The target is the rhodanese-related sulfurtransferase of Candidatus Babela massiliensis.

Target sequence: MSLSKCMWRANHSEINKSDKEQFYKKLYLINVNDQNLFNDARIKGSINLAFNEIENKVKNLNKDFKTIVYCTDYACTESDRVAKVLKNLGFKNVLIYRGGIQEWYQLSLKDPKDYPFEGPATTKFLKRPIEKMDSDLNSNEIQIINAQDLSKLLKISANK

Starting minibinder sequence: QSSEEELKKAEEKIAELQKELKKIFENVTDKEILLYAYVARQHLEVLINKYKAGKISMKKMKKYLEIITSELKDVKEFIEEKQ

Structure prediction before any mutation:
């Protein structure tokens, strides 16, 4: 079953051409989770993109925009794979949010205005203690952004 | 234990977890149960990719295995609760 086809069409139309239709100005927020996980839990304004379709679906995007990639939690490096593809395609400002939707969810419970969250949040993994892991990326390849800095960036970038 | 023996134990555990996840995705259709399984599958895929690339320490390997094992235990308990 190809979960990415349905999500790709909806998400692709939201990021085409018009700045007024984008949730964030000059910024892409990419969730690389399975469509079912994305529908259950996501950072507000996220685009869900399947790894296998990224090259085709991002070719018309502005490569100068900051692009944030995240997945489920600190243990997930699927965001690293997507971020590397985006850099190879010429995206100039790619960052990885390591904490993923697990960390963001738990922060949203304490401060929903600073950590906007969408979805029914039904899976138990969201509530488990956060297990931080060392980055596998060297410091010169792809930048990391933490939750506090991402929160500030999203606030500055939000369309009215 | 020797580093070779630890590695063999880890490989056997990975194969066990792969088999368990395959069985879940082949036999379970309940969407709520599958949400739990998607997370475990994603973690196992990450572990396997790191192992194939030679980019994982034994300490990290054991940590991933503990996480995935716990996640699969939750999936199995949820299956039993719904039966």

All structures and outcomes described here are predicted by a model, and none is an experimental measurement.

## Mutant 1

Changing the binder's K to Q at position 63 is predicted to be deleterious. K63 lies against target E131 and forms a salt bridge with it, whereas the mutant cannot be placed reliably on the target. Losing the charge pair is a plausible cause. The starting sequence remains the working design.

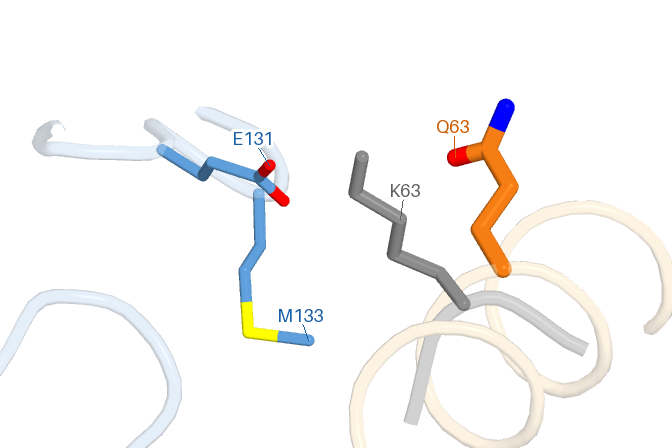
K to Q at position 63 near target E131 and M133, with the old side chain gray, the new one orange and target residues blue. Throughout, dashed lines are the polar contacts of just the one model drawn; the text follows the consensus of the predictions, so the two can differ.

## Mutant 2

With L to Y at position 35, the design ranks worse. L35, in the binder's second helix, rests against target N36, L37 and D40. The model finds no convincing arrangement with tyrosine, whose larger ring may fit this patch poorly.

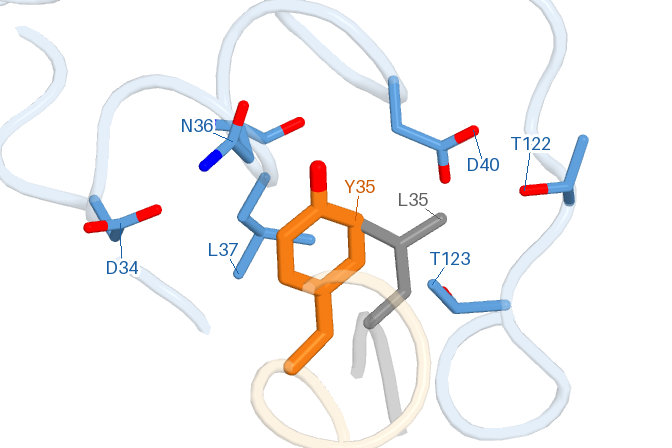
L to Y at position 35, beside target N36, L37 and D40.

## Mutant 3

Combining L to I at position 35 with H to Q at position 43 makes binding less likely, by the model. Binder H43 normally touches target D73 and hydrogen bonds to it. The mutant's placement is uncertain, and either isoleucine's different branching or the loss of the histidine ring could be responsible.

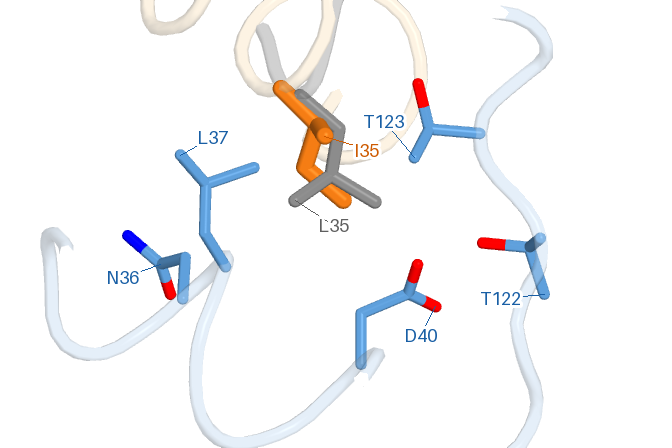
L to I at position 35, overlaid on the earlier design's pose near target N36, L37 and D40.

## Mutant 4

The mutation I to T at position 56 is expected to enhance affinity greatly. Neither residue at this loop position keeps a steady contact with the target. Elsewhere, binder E32 and Y36 gain contacts with target T122 and R128, respectively, and binder E45 no longer sits near the like-charged target E78. However, binder K55 approaches target K84, and binder V46 leaves target C76.

These mixed changes do not readily explain so large a gain, which may arise indirectly through the loop. This mutant becomes the working design.

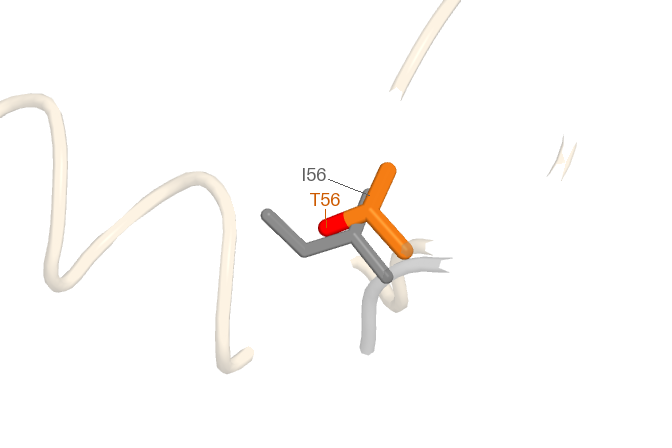
I to T at position 56, with no target residue near enough to draw.

## Mutant 5

Four mutations come together: Y to N at position 36, K to N at position 60, S to E at position 70 and F to I at position 78. The modelled interaction gets stronger, and all four are carried forward.

Binder Y36 contacts target K124, F125 and R128, while the smaller N36 touches T123 and hydrogen bonds to the K124 backbone. Position 60 exchanges a salt bridge with target D136 for a hydrogen bond to the D134 backbone. Where binder S70 only hydrogen bonds to target R128, E70 offers a salt bridge, packing and a backbone hydrogen bond. Position 78 stays against target K124. The new polar pairings plausibly help, but no single mutation can be credited.

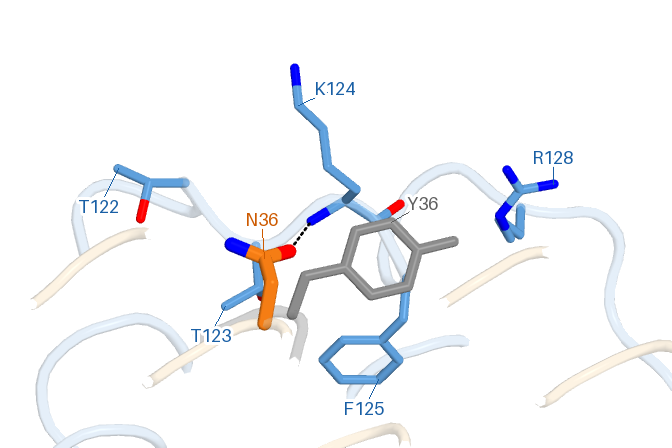
Y to N at position 36, near target T123, K124, F125 and R128.

## Mutant 6

N to L at position 60 is predicted to be neutral. The hydrogen bond to the target's D134 backbone gives way to a glancing contact with M133, suggesting that this bond is dispensable. The working design keeps N60.

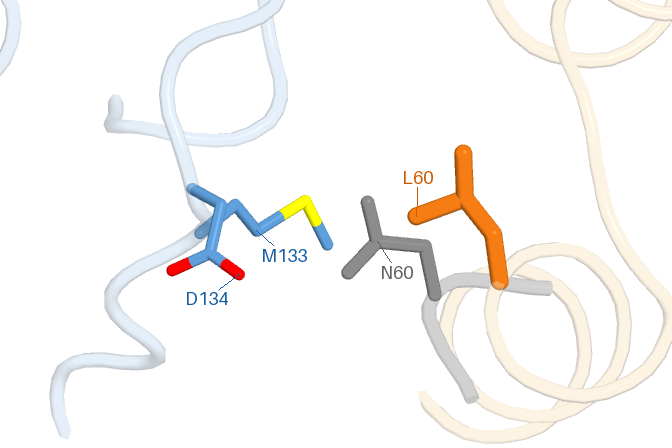
N to L at position 60, beside target M133 and D134.

## Mutant 7

This mutant carries Y to N at position 38, H to L at position 43, Y to I at position 64 and I to N at position 67. It ranks worse.

Position 38 trades contact with target L37 for a hydrogen bond to D34. Binder L43 and I64 still touch the target, but cannot make their predecessors' hydrogen bonds to target D73 and the A75 backbone. Binder N67 only grazes the surface where I67 rests on target E131. The lost hydrogen bonds may matter, although the four effects cannot be separated.

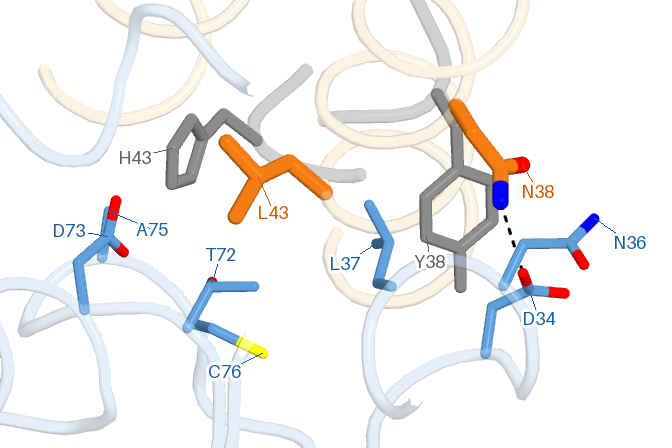
H to L at position 43 and Y to N at position 38, with target D34, L37, D73 and A75.

## Mutant 8

K to I at position 50, with I to L at position 67, leaves predicted affinity about unchanged. Position 50 swaps its salt bridge to target D136 for nonpolar contact with L137, and position 67 shifts from target E131 to M133. Hydrophobic contact may offset the lost charge pair. Neither mutation is kept.

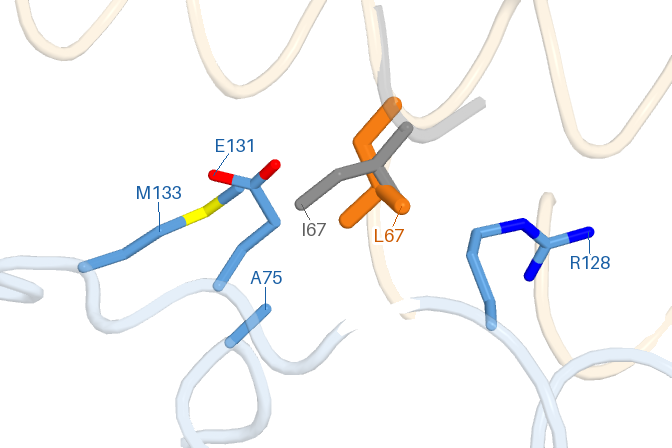
I to L at position 67, near target E131 and M133.

## Mutant 9

V to K at position 46 is expected to reduce affinity sharply. Valine touches target T77, while lysine spreads across A75, C76 and T77 and hydrogen bonds to the A75 backbone. Meanwhile, binder Y64 loses its own bond to that backbone, and binder Q42 loses its bond to target T72. A long, charged side chain thus seems to gain contacts at its neighbours' expense.

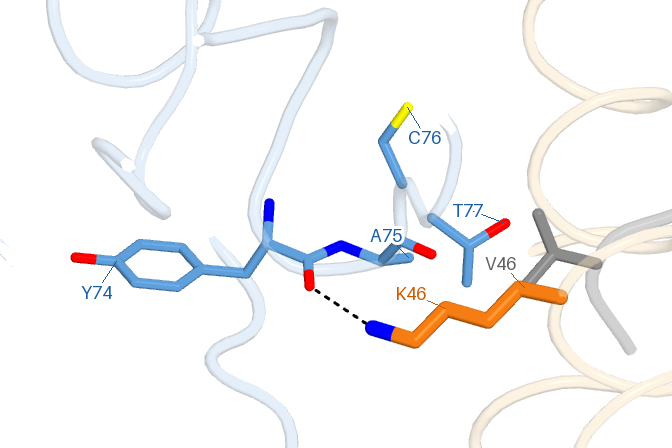
V to K at position 46, beside target A75, C76 and T77.

## Mutant 10

Pairing V to I at position 46 with S to T at position 57 is predicted to be beneficial. Position 46 moves from target T77 to C76, and the binder's loop residue 57, previously without a steady contact, brushes target L137. Isoleucine adds one carbon while remaining nonpolar and branched near the backbone, which may improve the fit, though the threonine could also contribute. Both enter the working design.

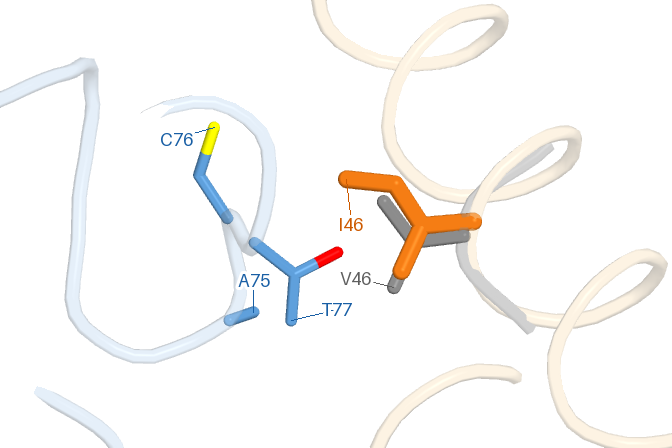
V to I at position 46, beside target A75, C76 and T77.

## Mutant 11

The mutations are Y to L at position 38, V to I at position 39, I to T at position 67 and E to V at position 71. The mutant ranks about level with the working design and is set aside.

Position 38 retains target D34 and L37, and position 39 adds target T123 to L37 and F125. Binder V71 removes a negative charge near target D73 and meets F125, but binder T67 gives up the contact with target E131. Gains and losses may cancel.

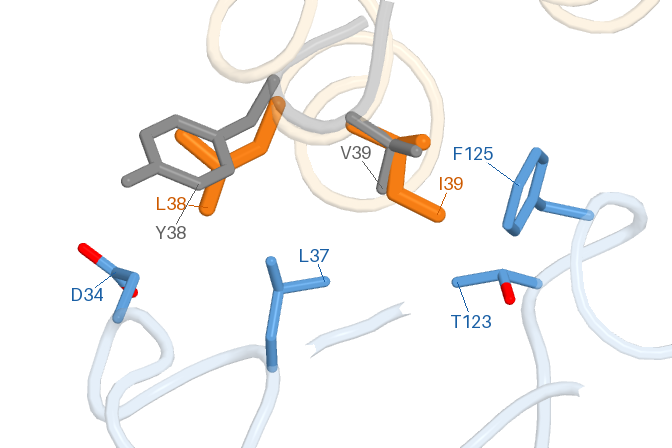
V to I at position 39 and Y to L at position 38, with target D34, L37, T123 and F125.

## Mutant 12

With G to Y at position 54, the design is far less likely to bind, by the model. The loop glycine lightly touches target L137, and the mutant has no dependable bound position. Glycine permits backbone angles that are difficult for other residues, so tyrosine may distort the loop.

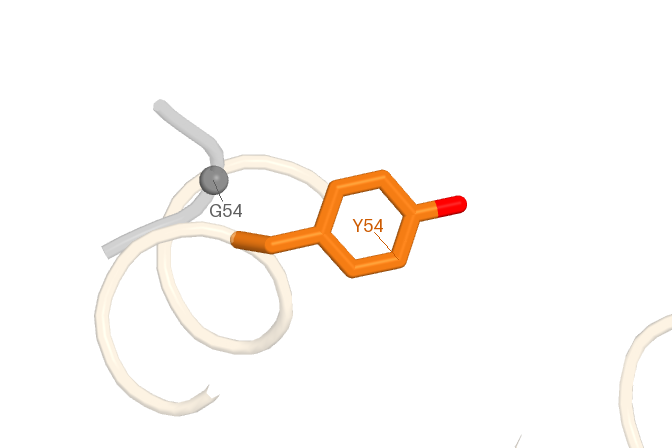
G to Y at position 54, with no target residue near enough to draw.

## Mutant 13

E to R at position 66 makes little difference to the modelled interaction. Glutamate has no lasting target contact, whereas arginine forms a salt bridge with target E131. Competition from water may leave such a bridge with little net value. The working design retains E66.

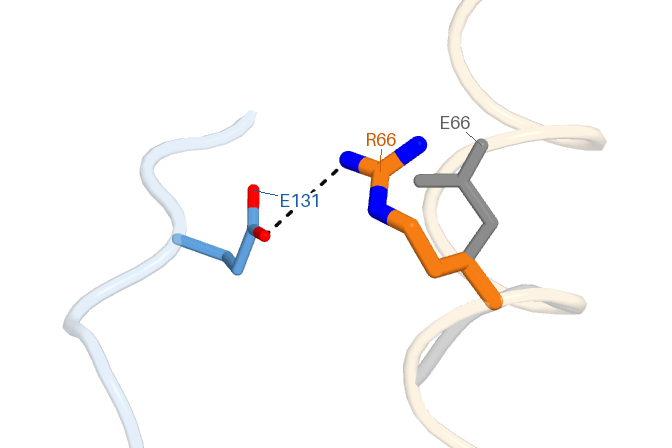
E to R at position 66, with target E131.

## Mutant 14

Y to M at position 38 is predicted to be neutral and is not adopted. Both side chains lie against target D34 and L37, so this contact appears not to require an aromatic ring.

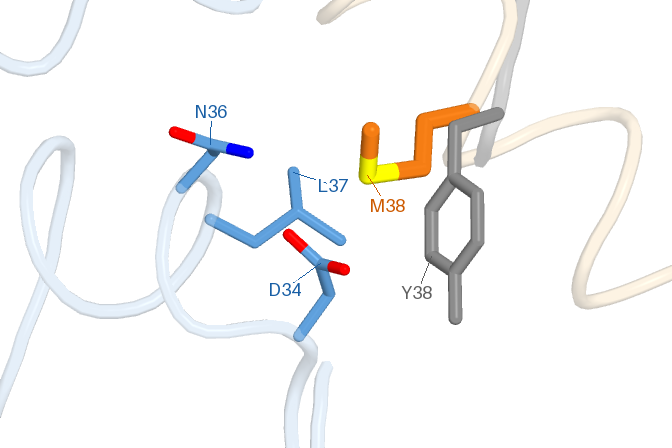
Y to M at position 38, near target D34, N36 and L37.

## Mutant 15

K to Y at position 50, G to H at position 54, Y to S at position 64 and E to R at position 70 are made together. The mutant ranks far worse, and the model cannot settle its placement.

The mutations remove the binder's salt-bridge partners for target D136 and R128, the ring against target A75 and M133, and the loop glycine. Binder R70 might also repel target R128. Given mutant 12, replacing the glycine could be enough, but the causes are not isolated.

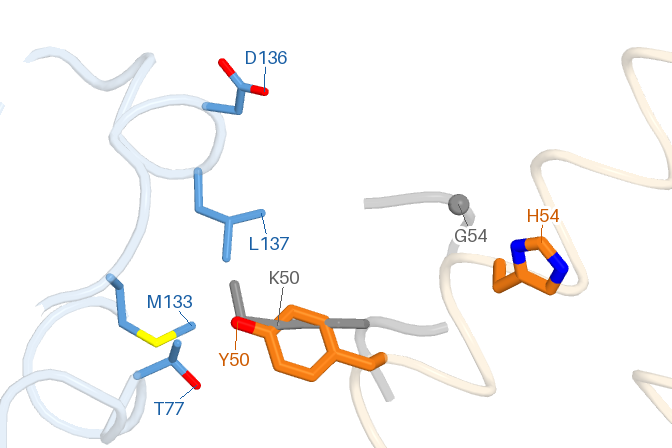
K to Y at position 50 and G to H at position 54, with target T77, M133, D136 and L137.

## Mutant 16

Four positions return to their starting residues: I to V at position 46, T to S at position 57, E to S at position 70 and I to F at position 78. The modelled interaction gets weaker.

Position 46 slips from target C76 to T77, and position 57 grazes target D136 instead of L137. Binder S70 hydrogen bonds to target R128 without a salt bridge, while binder F78 still meets target K124. The result supports the working design's four residues as a group.

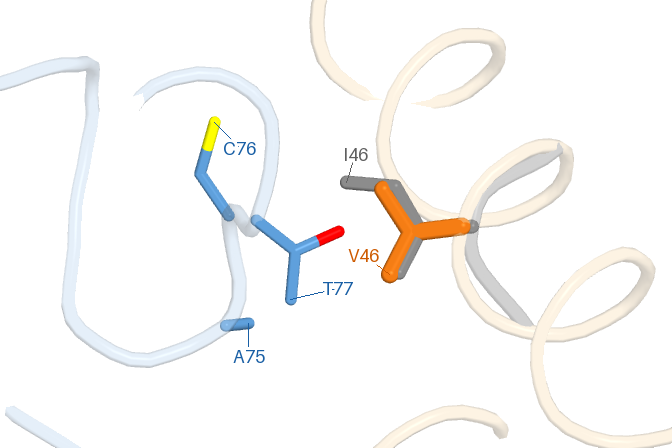
I to V at position 46, beside target A75, C76 and T77.

## Mutant 17

I to L at position 46, together with K to L at position 55, is expected to reduce affinity. Binder L46 still contacts target C76. Binder K55 skims target D136, L137 and N138, whereas L55 rests on N138 alone. The contacts offer no clear explanation, though altered branching or the loss of a positive charge near target D136 may contribute.

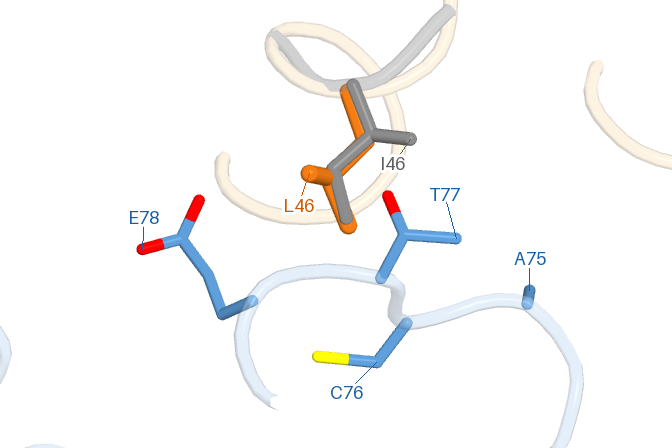
I to L at position 46, near target A75, C76, T77 and E78.

## Mutant 18

This mutant combines L to N at position 35, H to V at position 43, I to Y at position 67 and I to E at position 78. The set is predicted to be strongly deleterious, and no trustworthy complex emerges.

Polar residues replace the nonpolar ones facing target L37 and K124, valine cannot reproduce the hydrogen bond to target D73, and a bulky ring replaces the isoleucine beside target E131. Any of these could contribute.

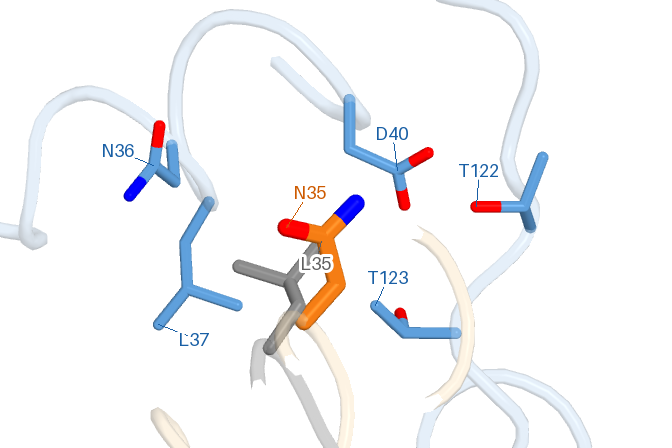
L to N at position 35, near target N36, L37, D40 and T123.

## What the target wants from a binder

The best design is mutant 10, which includes the mutations of mutants 4 and 5 and ranks far better than the start, with a confidently predicted interface.

Final sequence: QSSEEELKKAEEKIAELQKELKKIFENVTDKEILLNAYVARQHLEILINKYKAGKTTMKNMKKYLEIITEELKDVKEIIEEKQ

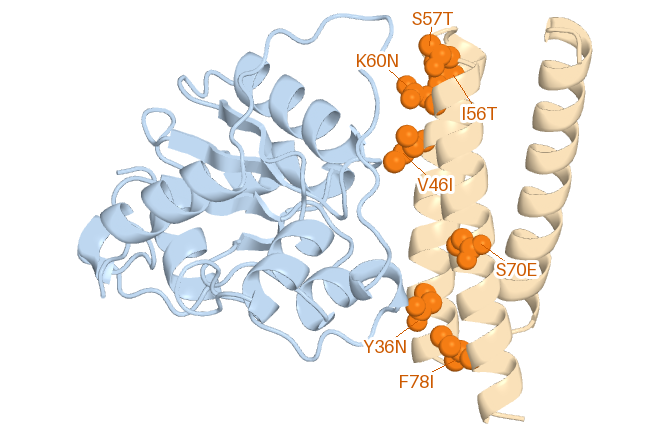
The final complex, with the target pale blue, the binder pale orange and side chains that differ from the start as orange spheres.

On the binder's second helix, the predictions favor nonpolar side chains around target L37: leucine at 35, valine or possibly isoleucine at 39, and tyrosine or methionine at 38. Binder N36, Q42 and H43 supply hydrogen bonds to the target's K124 backbone, T72 and D73, respectively. Position 46 suits a compact hydrophobic residue, with isoleucine against target C76 in the best design.

On the third helix, the favored design places Y64 against target A75 and M133, the acidic E70 and D74 beside target R128, and I78 against target K124. Binder positions 60 and 66 appear more tolerant. In the connecting loop, the predictions favor G54 and T56, although these make little or no contact with the target.

The predictions argue against lysine at binder position 46, a bulky residue at 54, tyrosine at 35 and glutamine in place of K63. Every mutant replacing binder H43 also ranks worse, although that position is never changed alone.